Replacement series on a minibinder against chorismate mutase

The binder covered a surface of bacterial chorismate mutase formed largely by β-strands, with flanking helices and loops, where hydrophobic side chains lay among polar and charged ones. None of these binders was made or tested, so all structures and binding outcomes are predictions.

Target sequence: MEEKIQGLPGGGGKQGSGGTKVRGLRGAVDVPENTAAAILTATEGLLREILARNRLAVEDIISAIFTVTPDLNAAFPAEAARRLGWQEVALMCATEIPVPGSLPGVVRVLIHAYSDREPVHVYLGRAAQLRPDLR

Starting binder, 87 residues: GENEDGEIVLSAPVYSKKLGIYLSPYLESDSYKEALSSARKAIRKLERAIKEGEDDEEDLIILKKMLEAMKVMEKYVKELVEEEEAQ

The predicted pose of the binder on its target:
């Protein structure tokens, strides 16, 4: 039970629910084929890994923007977030510009969440080559 | 539209001039009224984060554009609820 201070809930006047500030968390995963099942399974795995590595609960998540390479059009990747229980999270999807030479079959995400930790960005499968500096 | 489980799926592209892309808010629910409630909760959460966050400039811009897109979707869904209730 939270005890409210007038105009300043428990953690003061609206400063962070435990996490202390809003942080951007990025990730990507490759999808083996353009099917709803493949897109949603890959996206769910990416989201679980981001939450686990950043020690986040769903209630910490504010919003997510998903992008897909244009070859992935069989499902909205945001559906994966709803399947994981992200019901009150602002979810958005967009299609990436198809720059020649870019890696196809990729779902990317930018998540904003309350966190007191330095972000851990997550690049899975062939998408790991997008950030070889992350280990 | 509806997904395979018969749930209502709402998504409509909203152009963000600042970001140079179409943002498509995604809502999924059993009814328009539930979709409206979900959109409003997401909007409040975004508004709180924008007000309270110590975001860098880029994150703040993105959050504000998401809020704008969600408000467009909320207005659209509100109209759907009103039309349904008028029938």
């Amino acid at each position: 039970m939270e005890e409210k201070i007038q105009g300043l809930p428990g953690g003061g006047g609206k400063q962070g629910s435990g996490g202390t500030k809003v942080r951007g968390l990025r990730g990507a995963v490759d999808v083996p084929e353009n099917t709803a099942a493949a897109i949603l399974t890959a996206t769910e795995g990416l989201l679980r890994e981001i939450l686990a590595r950043n020690r986040l609960a769903v209630e910490d998540i504010i919003s997510a923007i998903f992008t897909v390479t244009p070859d992935l059009n069989a499902a909205f990747p945001a559906e994966a977030a709803r399947r994981l229980g992200w019901q009150e999270v602002a979810l958005m999807c967009a299609t990436e510009i198809p720059v020649p030479g870019s890696l196809p079959g990729v779902v990317r995400v930018l998540i904003h969440a309350y966190s007191d930790r330095e972000p851990v960005h997550v690049y899975l499968g062939r998408a790991a080559q997008l950030r070889p500096d992350l280990r | 539209g509806e997904n395979e489980d018969g749930e209502i799926v709402l998504s409509a592209p909203v152009y963000s001039k600042k970001l140079g892309i179409y943002l498509s808010p995604y809502l999924e629910s059993d009814s328009y009224k539930e979709a409206l409630s979900s959109a409003r909760k997401a909007i409040r959460k975004l508004e709180r984060a924008i007000k309270e966050g110590e975001d860098d400039e880029e994150d703040l811009i993105i959050l504000k554009k998401m809020l704008e897109a969600m408000k467009v979707m909320e207005k659209y869904v509100k109209e759907l609820v009103e039309e349904e209730e008028a029938q």

In the starting model, binder strand 4 paired with the backbone of target L91 and C93, while binder Y26 rested among target F76, A78, E79, R82 and L91. Binder helix 1 covered target I62, E88 and A90, and helix 2 ran from target H112 to M92. Each variant was built on the parent sequence, meaning the best design up to that point.

Variant 1. Predicted binding held with L23F, L46A and D55S. Phenylalanine kept the leucine's contacts with target I65 and M92, and serine stayed against target V22. The shortened residue 46 no longer reached target A90. Elsewhere, the binder gained backbone hydrogen bonds to target Y114 and V22 but lost its salt bridge to target E88, so gains and losses may have cancelled. The starting binder remained the parent sequence.

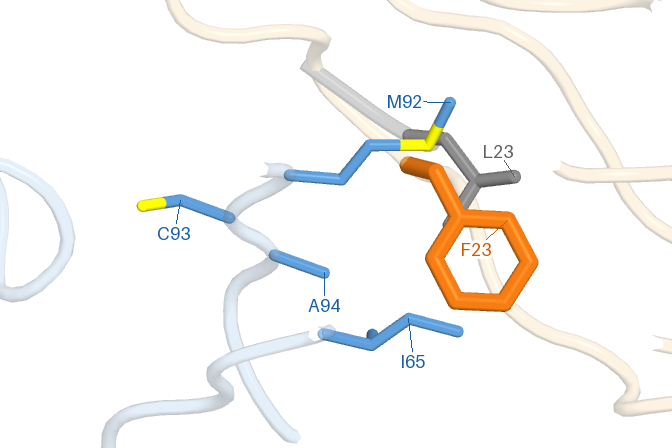
L23F beside target I65, M92, C93 and A94, with the old side chain gray, the new one orange and target residues blue. Dashes in these pictures mark polar contacts in a single prediction; the text goes by what most predictions agree on, which may be fewer bonds.

Variant 2. The short version for S24Y and M66E: likely better binding. Tyrosine kept the backbone hydrogen bond to target C93 and added packing against it. In helix 2, glutamate gave up methionine's contact with target A90 but still lay against I65 and M92, and it hydrogen-bonded to target S63. A carbon stem with a polar tip plausibly suited this mixed patch, although neither replacement was tried alone. Both were carried forward.

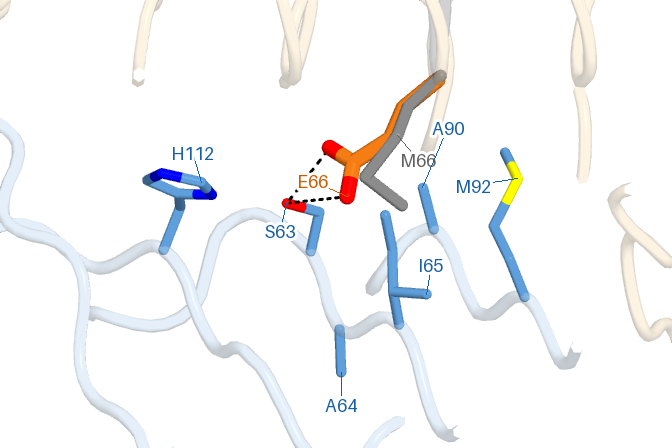
M66E among target S63, I65, A90, M92 and H112.

Variant 3. S11V with D55M was logged as likely tighter than the parent sequence. Residue 11 in strand 2 still met target F76, and loop residue 55 still met target V22, but each now offered a nonpolar side chain to a nonpolar partner. Neighboring binder E54 also gained backbone hydrogen bonds with target T20 and V22 and contact with K21. Either effect could have helped, and both replacements were kept.

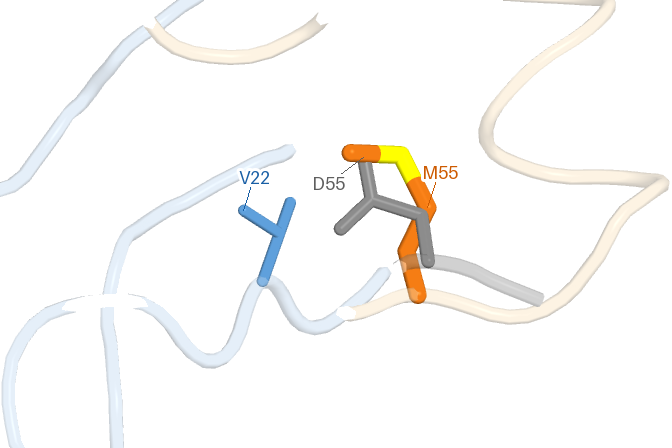
D55M next to target V22.

Variant 4. With V11G, I21V and L63Y, the predicted affinity fell sharply. Glycine left target F76 without its strand 2 partner and may have loosened that strand. Binder V21 settled against target A94. In helix 2, tyrosine touched target I62 as well as H112, while the binder's own I62 lost contact with that histidine. Lost hydrophobic cover and crowding were both plausible causes, and the variant was dropped.

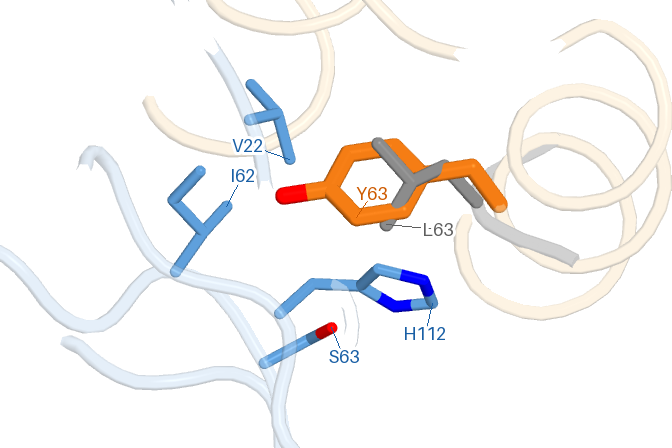
L63Y with target V22, I62, S63 and H112.

Variant 5. Modelled binding with I21M and E28T was about unchanged. Residue 21 only grazed the target before and after. Farther along strand 4, threonine removed a negative charge near target E79 but also gave up most of the contact with target R82, so any relief of repulsion may have been offset. The parent sequence stood.

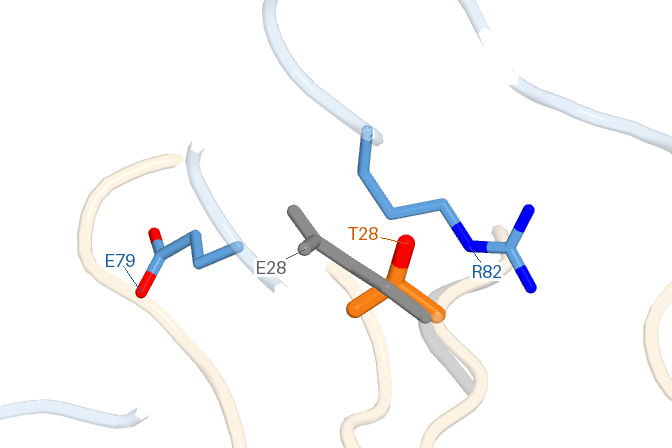
E28T near target E79 and R82.

Variant 6. In short, for N3K, K45N and D59Y: likely no change. Residue 3 lost a marginal contact with target E79. In helix 1, lysine had bonded to the backbone of target E59 and I61, whereas the shorter asparagine bonded to that of E88. Tyrosine traded aspartate's hydrogen bond to target H112 for one to R26, while lying against target G24 and H112. One set of polar contacts apparently stood in for another, and nothing was kept.

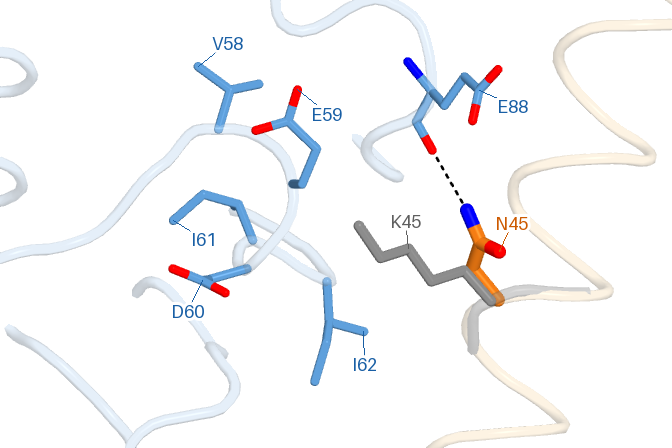
K45N with target E59, I61, I62 and E88.

Variant 7. K18I, I21G and E28F came out as likely on par with the parent sequence. Loop residue 18 stayed off the target, and glycine at 21 removed only glancing contacts. Phenylalanine kept target R82 and reached W86 and Q87, with a backbone hydrogen bond to the latter. The wider footprint brought no predicted gain, which the contacts did not explain, and the replacements were set aside.

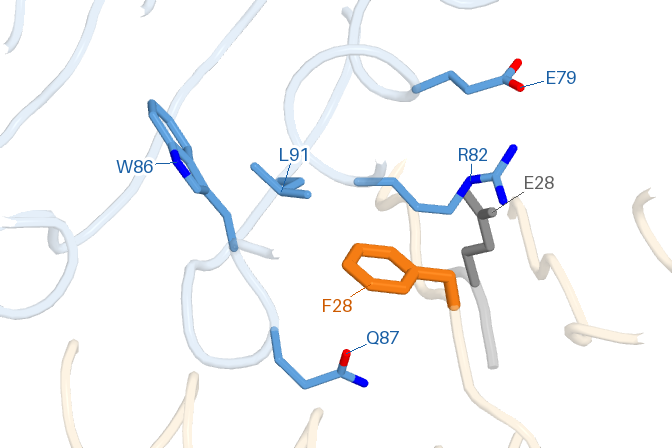
E28F with target E79, R82, W86 and Q87.

Variant 8. With Y22L, D59Y and A69Y, the computed affinity fell. Residue 22 remained peripheral. Binder Y59 touched target G24 and lost the hydrogen bond to H112, this time without gaining one to R26. Binder Y69 pressed onto target M92, while binder L23 lost M92 and binder I62 lost target L110. Two large rings on helix 2 may have disturbed the existing fit. The parent sequence was retained.

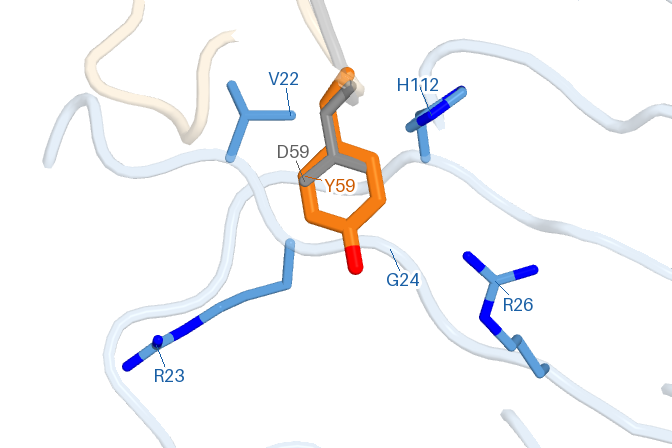
D59Y beside target V22, G24, R26 and H112.

Variant 9. Binding with Y24A, L27A and K65A was predicted to improve. Alanine at 24 shed the ring's packing on target C93 but kept the backbone hydrogen bond, suggesting that the tyrosine from variant 2 was dispensable. Binder L27 had only brushed target R82, and K65 had no consistent partner. Binder L23 picked up contact with target I65, so the trimming may have let strand 4 seat better, though the contacts explained little else. All three alanines entered the parent sequence.

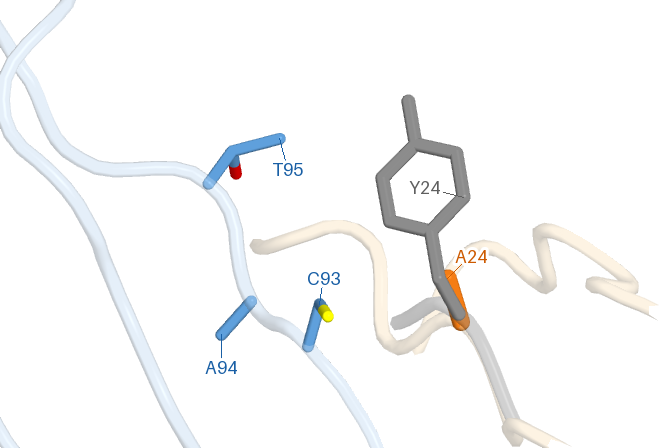
Y24A alongside target C93, A94 and T95.

Variant 10. The short version for Y26F and K45N: likely no change. Phenylalanine reproduced the tyrosine's contacts with target F76, A78, E79 and L91, including the backbone pairing, so the hydroxyl appeared to add little. Asparagine again moved residue 45 from target E59, I61 and I62 to the backbone of E88. Neither replacement was adopted.

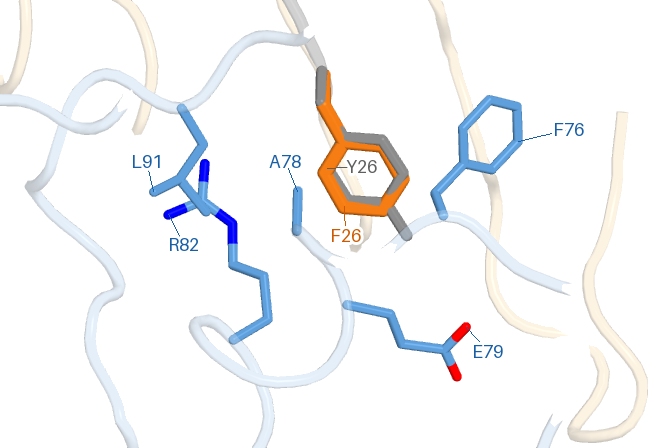
Y26F among target F76, A78, E79, R82 and L91.

Variant 11. L19D with P25A was logged as likely looser than the parent sequence. Loop residue 19 made no lasting target contact in either form, and residue 25 only skimmed target L91 and M92. Binder L23 lost target I65, but direct contacts otherwise left the result unexplained. The leucine or the rigid proline may have supported the binder's own shape, and both stayed in the parent sequence.

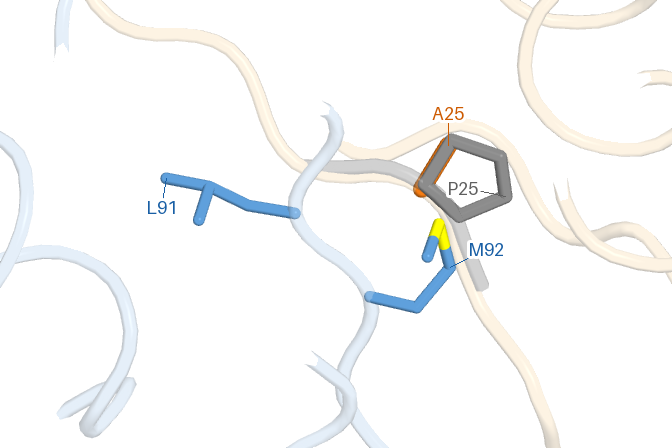
P25A next to target L91 and M92.

Variant 12. With N3R, Y26H and A49L, the expected affinity dropped. This came despite new contacts: arginine formed a salt bridge with target E79, histidine hydrogen-bonded to target R82, and leucine extended from target I62 to V22 and Y114. Binder K45, however, lost its bond to the backbone of target E59. Extra bulk at 49 may have shifted helix 1, or the more polar ring at 26 may have suited its site less well. None was carried forward.

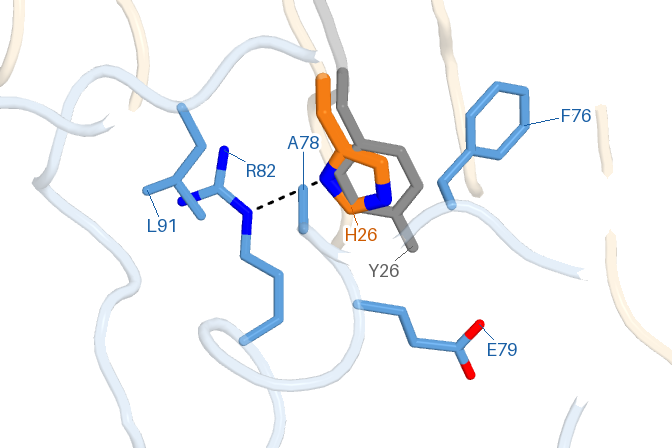
Y26H with target F76, A78, E79, R82 and L91.

Variant 13. Predicted binding worsened with Y22F, A42V and A49L. Residue 22 stayed at the margin, while valine in helix 1 touched target E88 in addition to A90. Leucine again reached target V22 and Y114, and binder K45 again lost target E59. Binder L23 and K41 also lost packing on target M92 and E88, respectively. The repeated pattern suggested limited room at 49, without isolating it, and the parent sequence was unchanged.

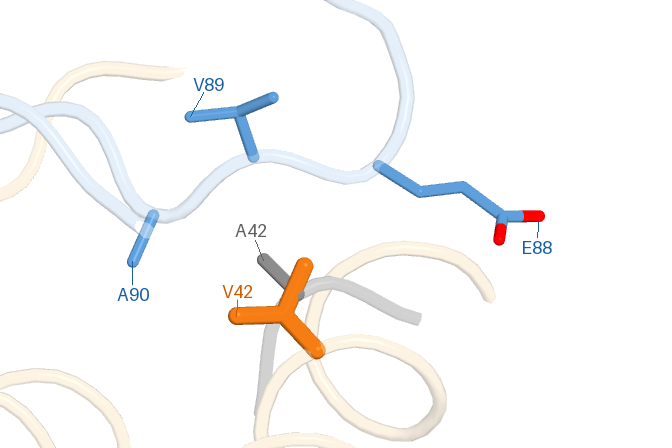
A42V beside target E88, V89 and A90.

Variant 14. In brief, for A24L and Y26T: likely no change in binding. Leucine added packing on target C93. Threonine kept target F76 and gained a backbone hydrogen bond to R82, but lacked the ring's packing on A78, E79 and L91. Both strand-pairing bonds survived, and helix 1 gained contacts with target Q87 and V89, which perhaps compensated. The variant was not taken forward.

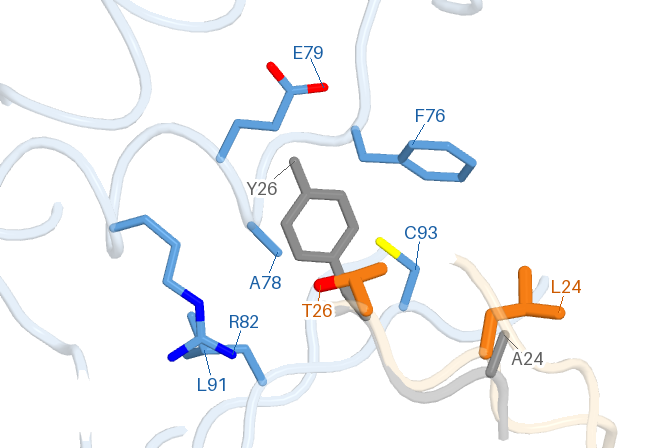
Y26T and A24L with target F76, A78, E79, R82, L91 and C93.

Variant 15. D5A, L46E and D59S registered as likely level with the parent sequence. Alanine removed a loop salt bridge to target R83, and glutamate kept target A90 but lost I62. Serine preserved the hydrogen bond to target H112, so that bond did not seem to need a charge. A new salt bridge from binder E58 to target R26 may have balanced the losses. The parent sequence stood.

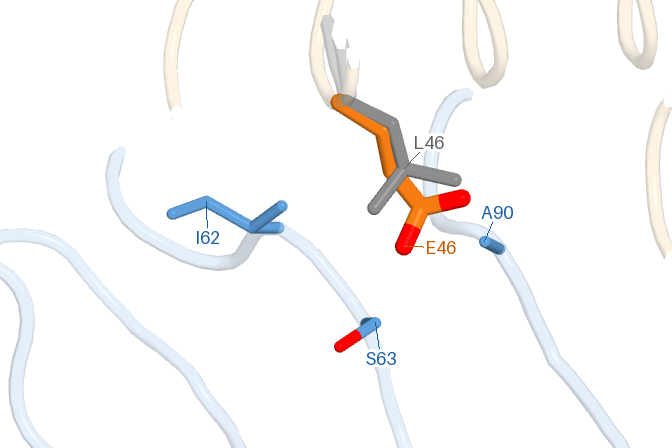
L46E near target I62, S63 and A90.

Variant 16. With A42L and E54P, the modelled affinity stayed about where it was. Leucine spread from target A90 onto E88 and V89, and neighboring helix 1 contacts rearranged. Binder K45 exchanged target E59 for E88, so losing the E59 bond was not always costly. Proline, which has no backbone NH, lost the hydrogen bond to target T20 but kept the one to V22. Neither replacement was kept.

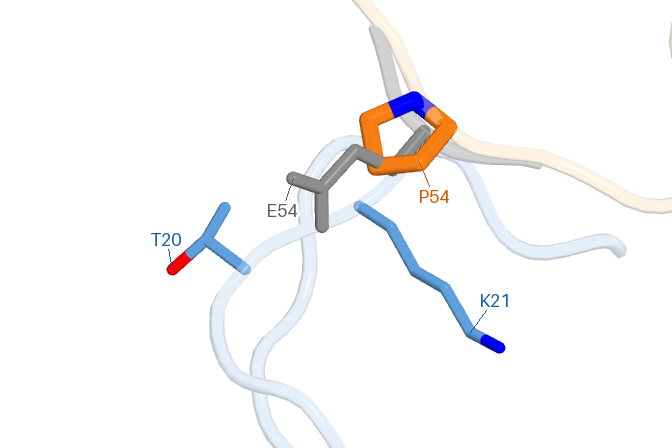
E54P beside target T20 and K21.

Variant 17. Binding with L23K, Y26F and A49L was predicted to be far worse. The binder could not be placed reliably on the target, so no new contacts could be read. Y26F had been tolerated earlier, and A49L had accompanied smaller declines. Suspicion therefore fell on L23K, which put a charge where leucine had met hydrophobic target I65 and M92, possibly compounded by A49L. The variant was discarded.

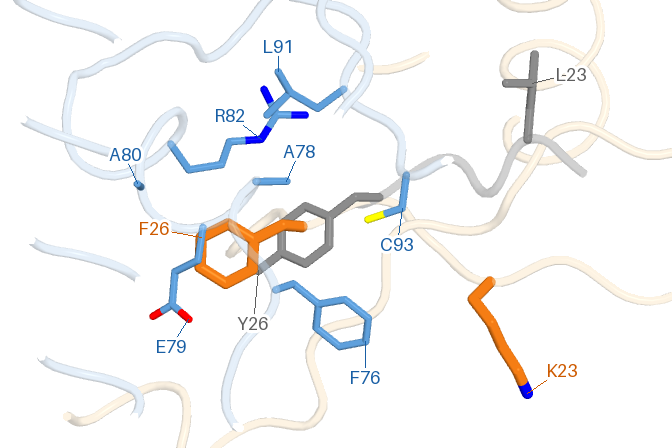
Y26F and L23K, laid onto the pose of the parent sequence, with target F76, A78, E79, R82, L91 and C93.

The best design overall was variant 9, which was predicted to bind far better than the start. It differed from the starting binder by S11V, S24A, L27A, D55M, K65A and M66E, and its interface was modelled with confidence.

Final sequence: GENEDGEIVLVAPVYSKKLGIYLAPYAESDSYKEALSSARKAIRKLERAIKEGEMDEEDLIILKAELEAMKVMEKYVKELVEEEEAQ

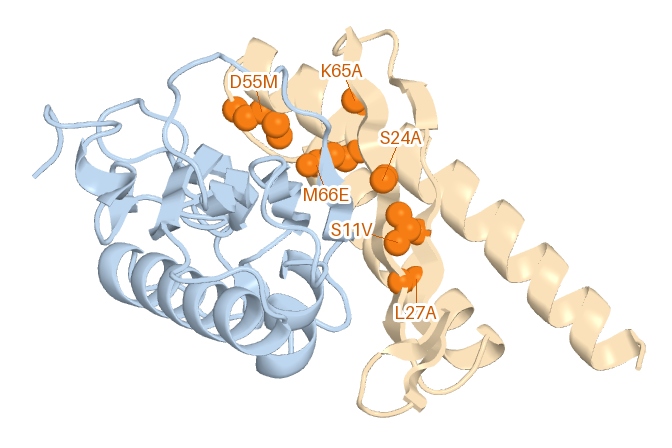
The whole final complex, with the target pale blue, the binder pale orange and side chains that differ from the start as orange spheres.

Against this target, the predictions favored a binder strand paired through positions 24 and 26 with target C93 and L91, supported by nonpolar side chains on nonpolar patches. These were valine at 11 on target F76, leucine or phenylalanine at 23 on target I65 and M92, and methionine at 55 on target V22, beside the backbone pairing of binder residue 54. They also favored glutamate at 66, where it could reach target S63, and alanine at 49 against target I62. Alanine sufficed at binder positions 24, 27 and 65, while 26, 28, 45 and 59 accepted varied side chains in some combinations.

The changes to avoid, according to the models, were a charge at binder position 23, glycine at 11 and leucine at 49. Tyrosine at 63 or 69 and the pair L19D and P25A also appeared only in poorer variants. Because replacements always came in groups, each of these assignments remained an inference. Extra contacts alone did not ensure better predicted binding, and the models favored side chains that matched the local chemistry while leaving their neighbors seated.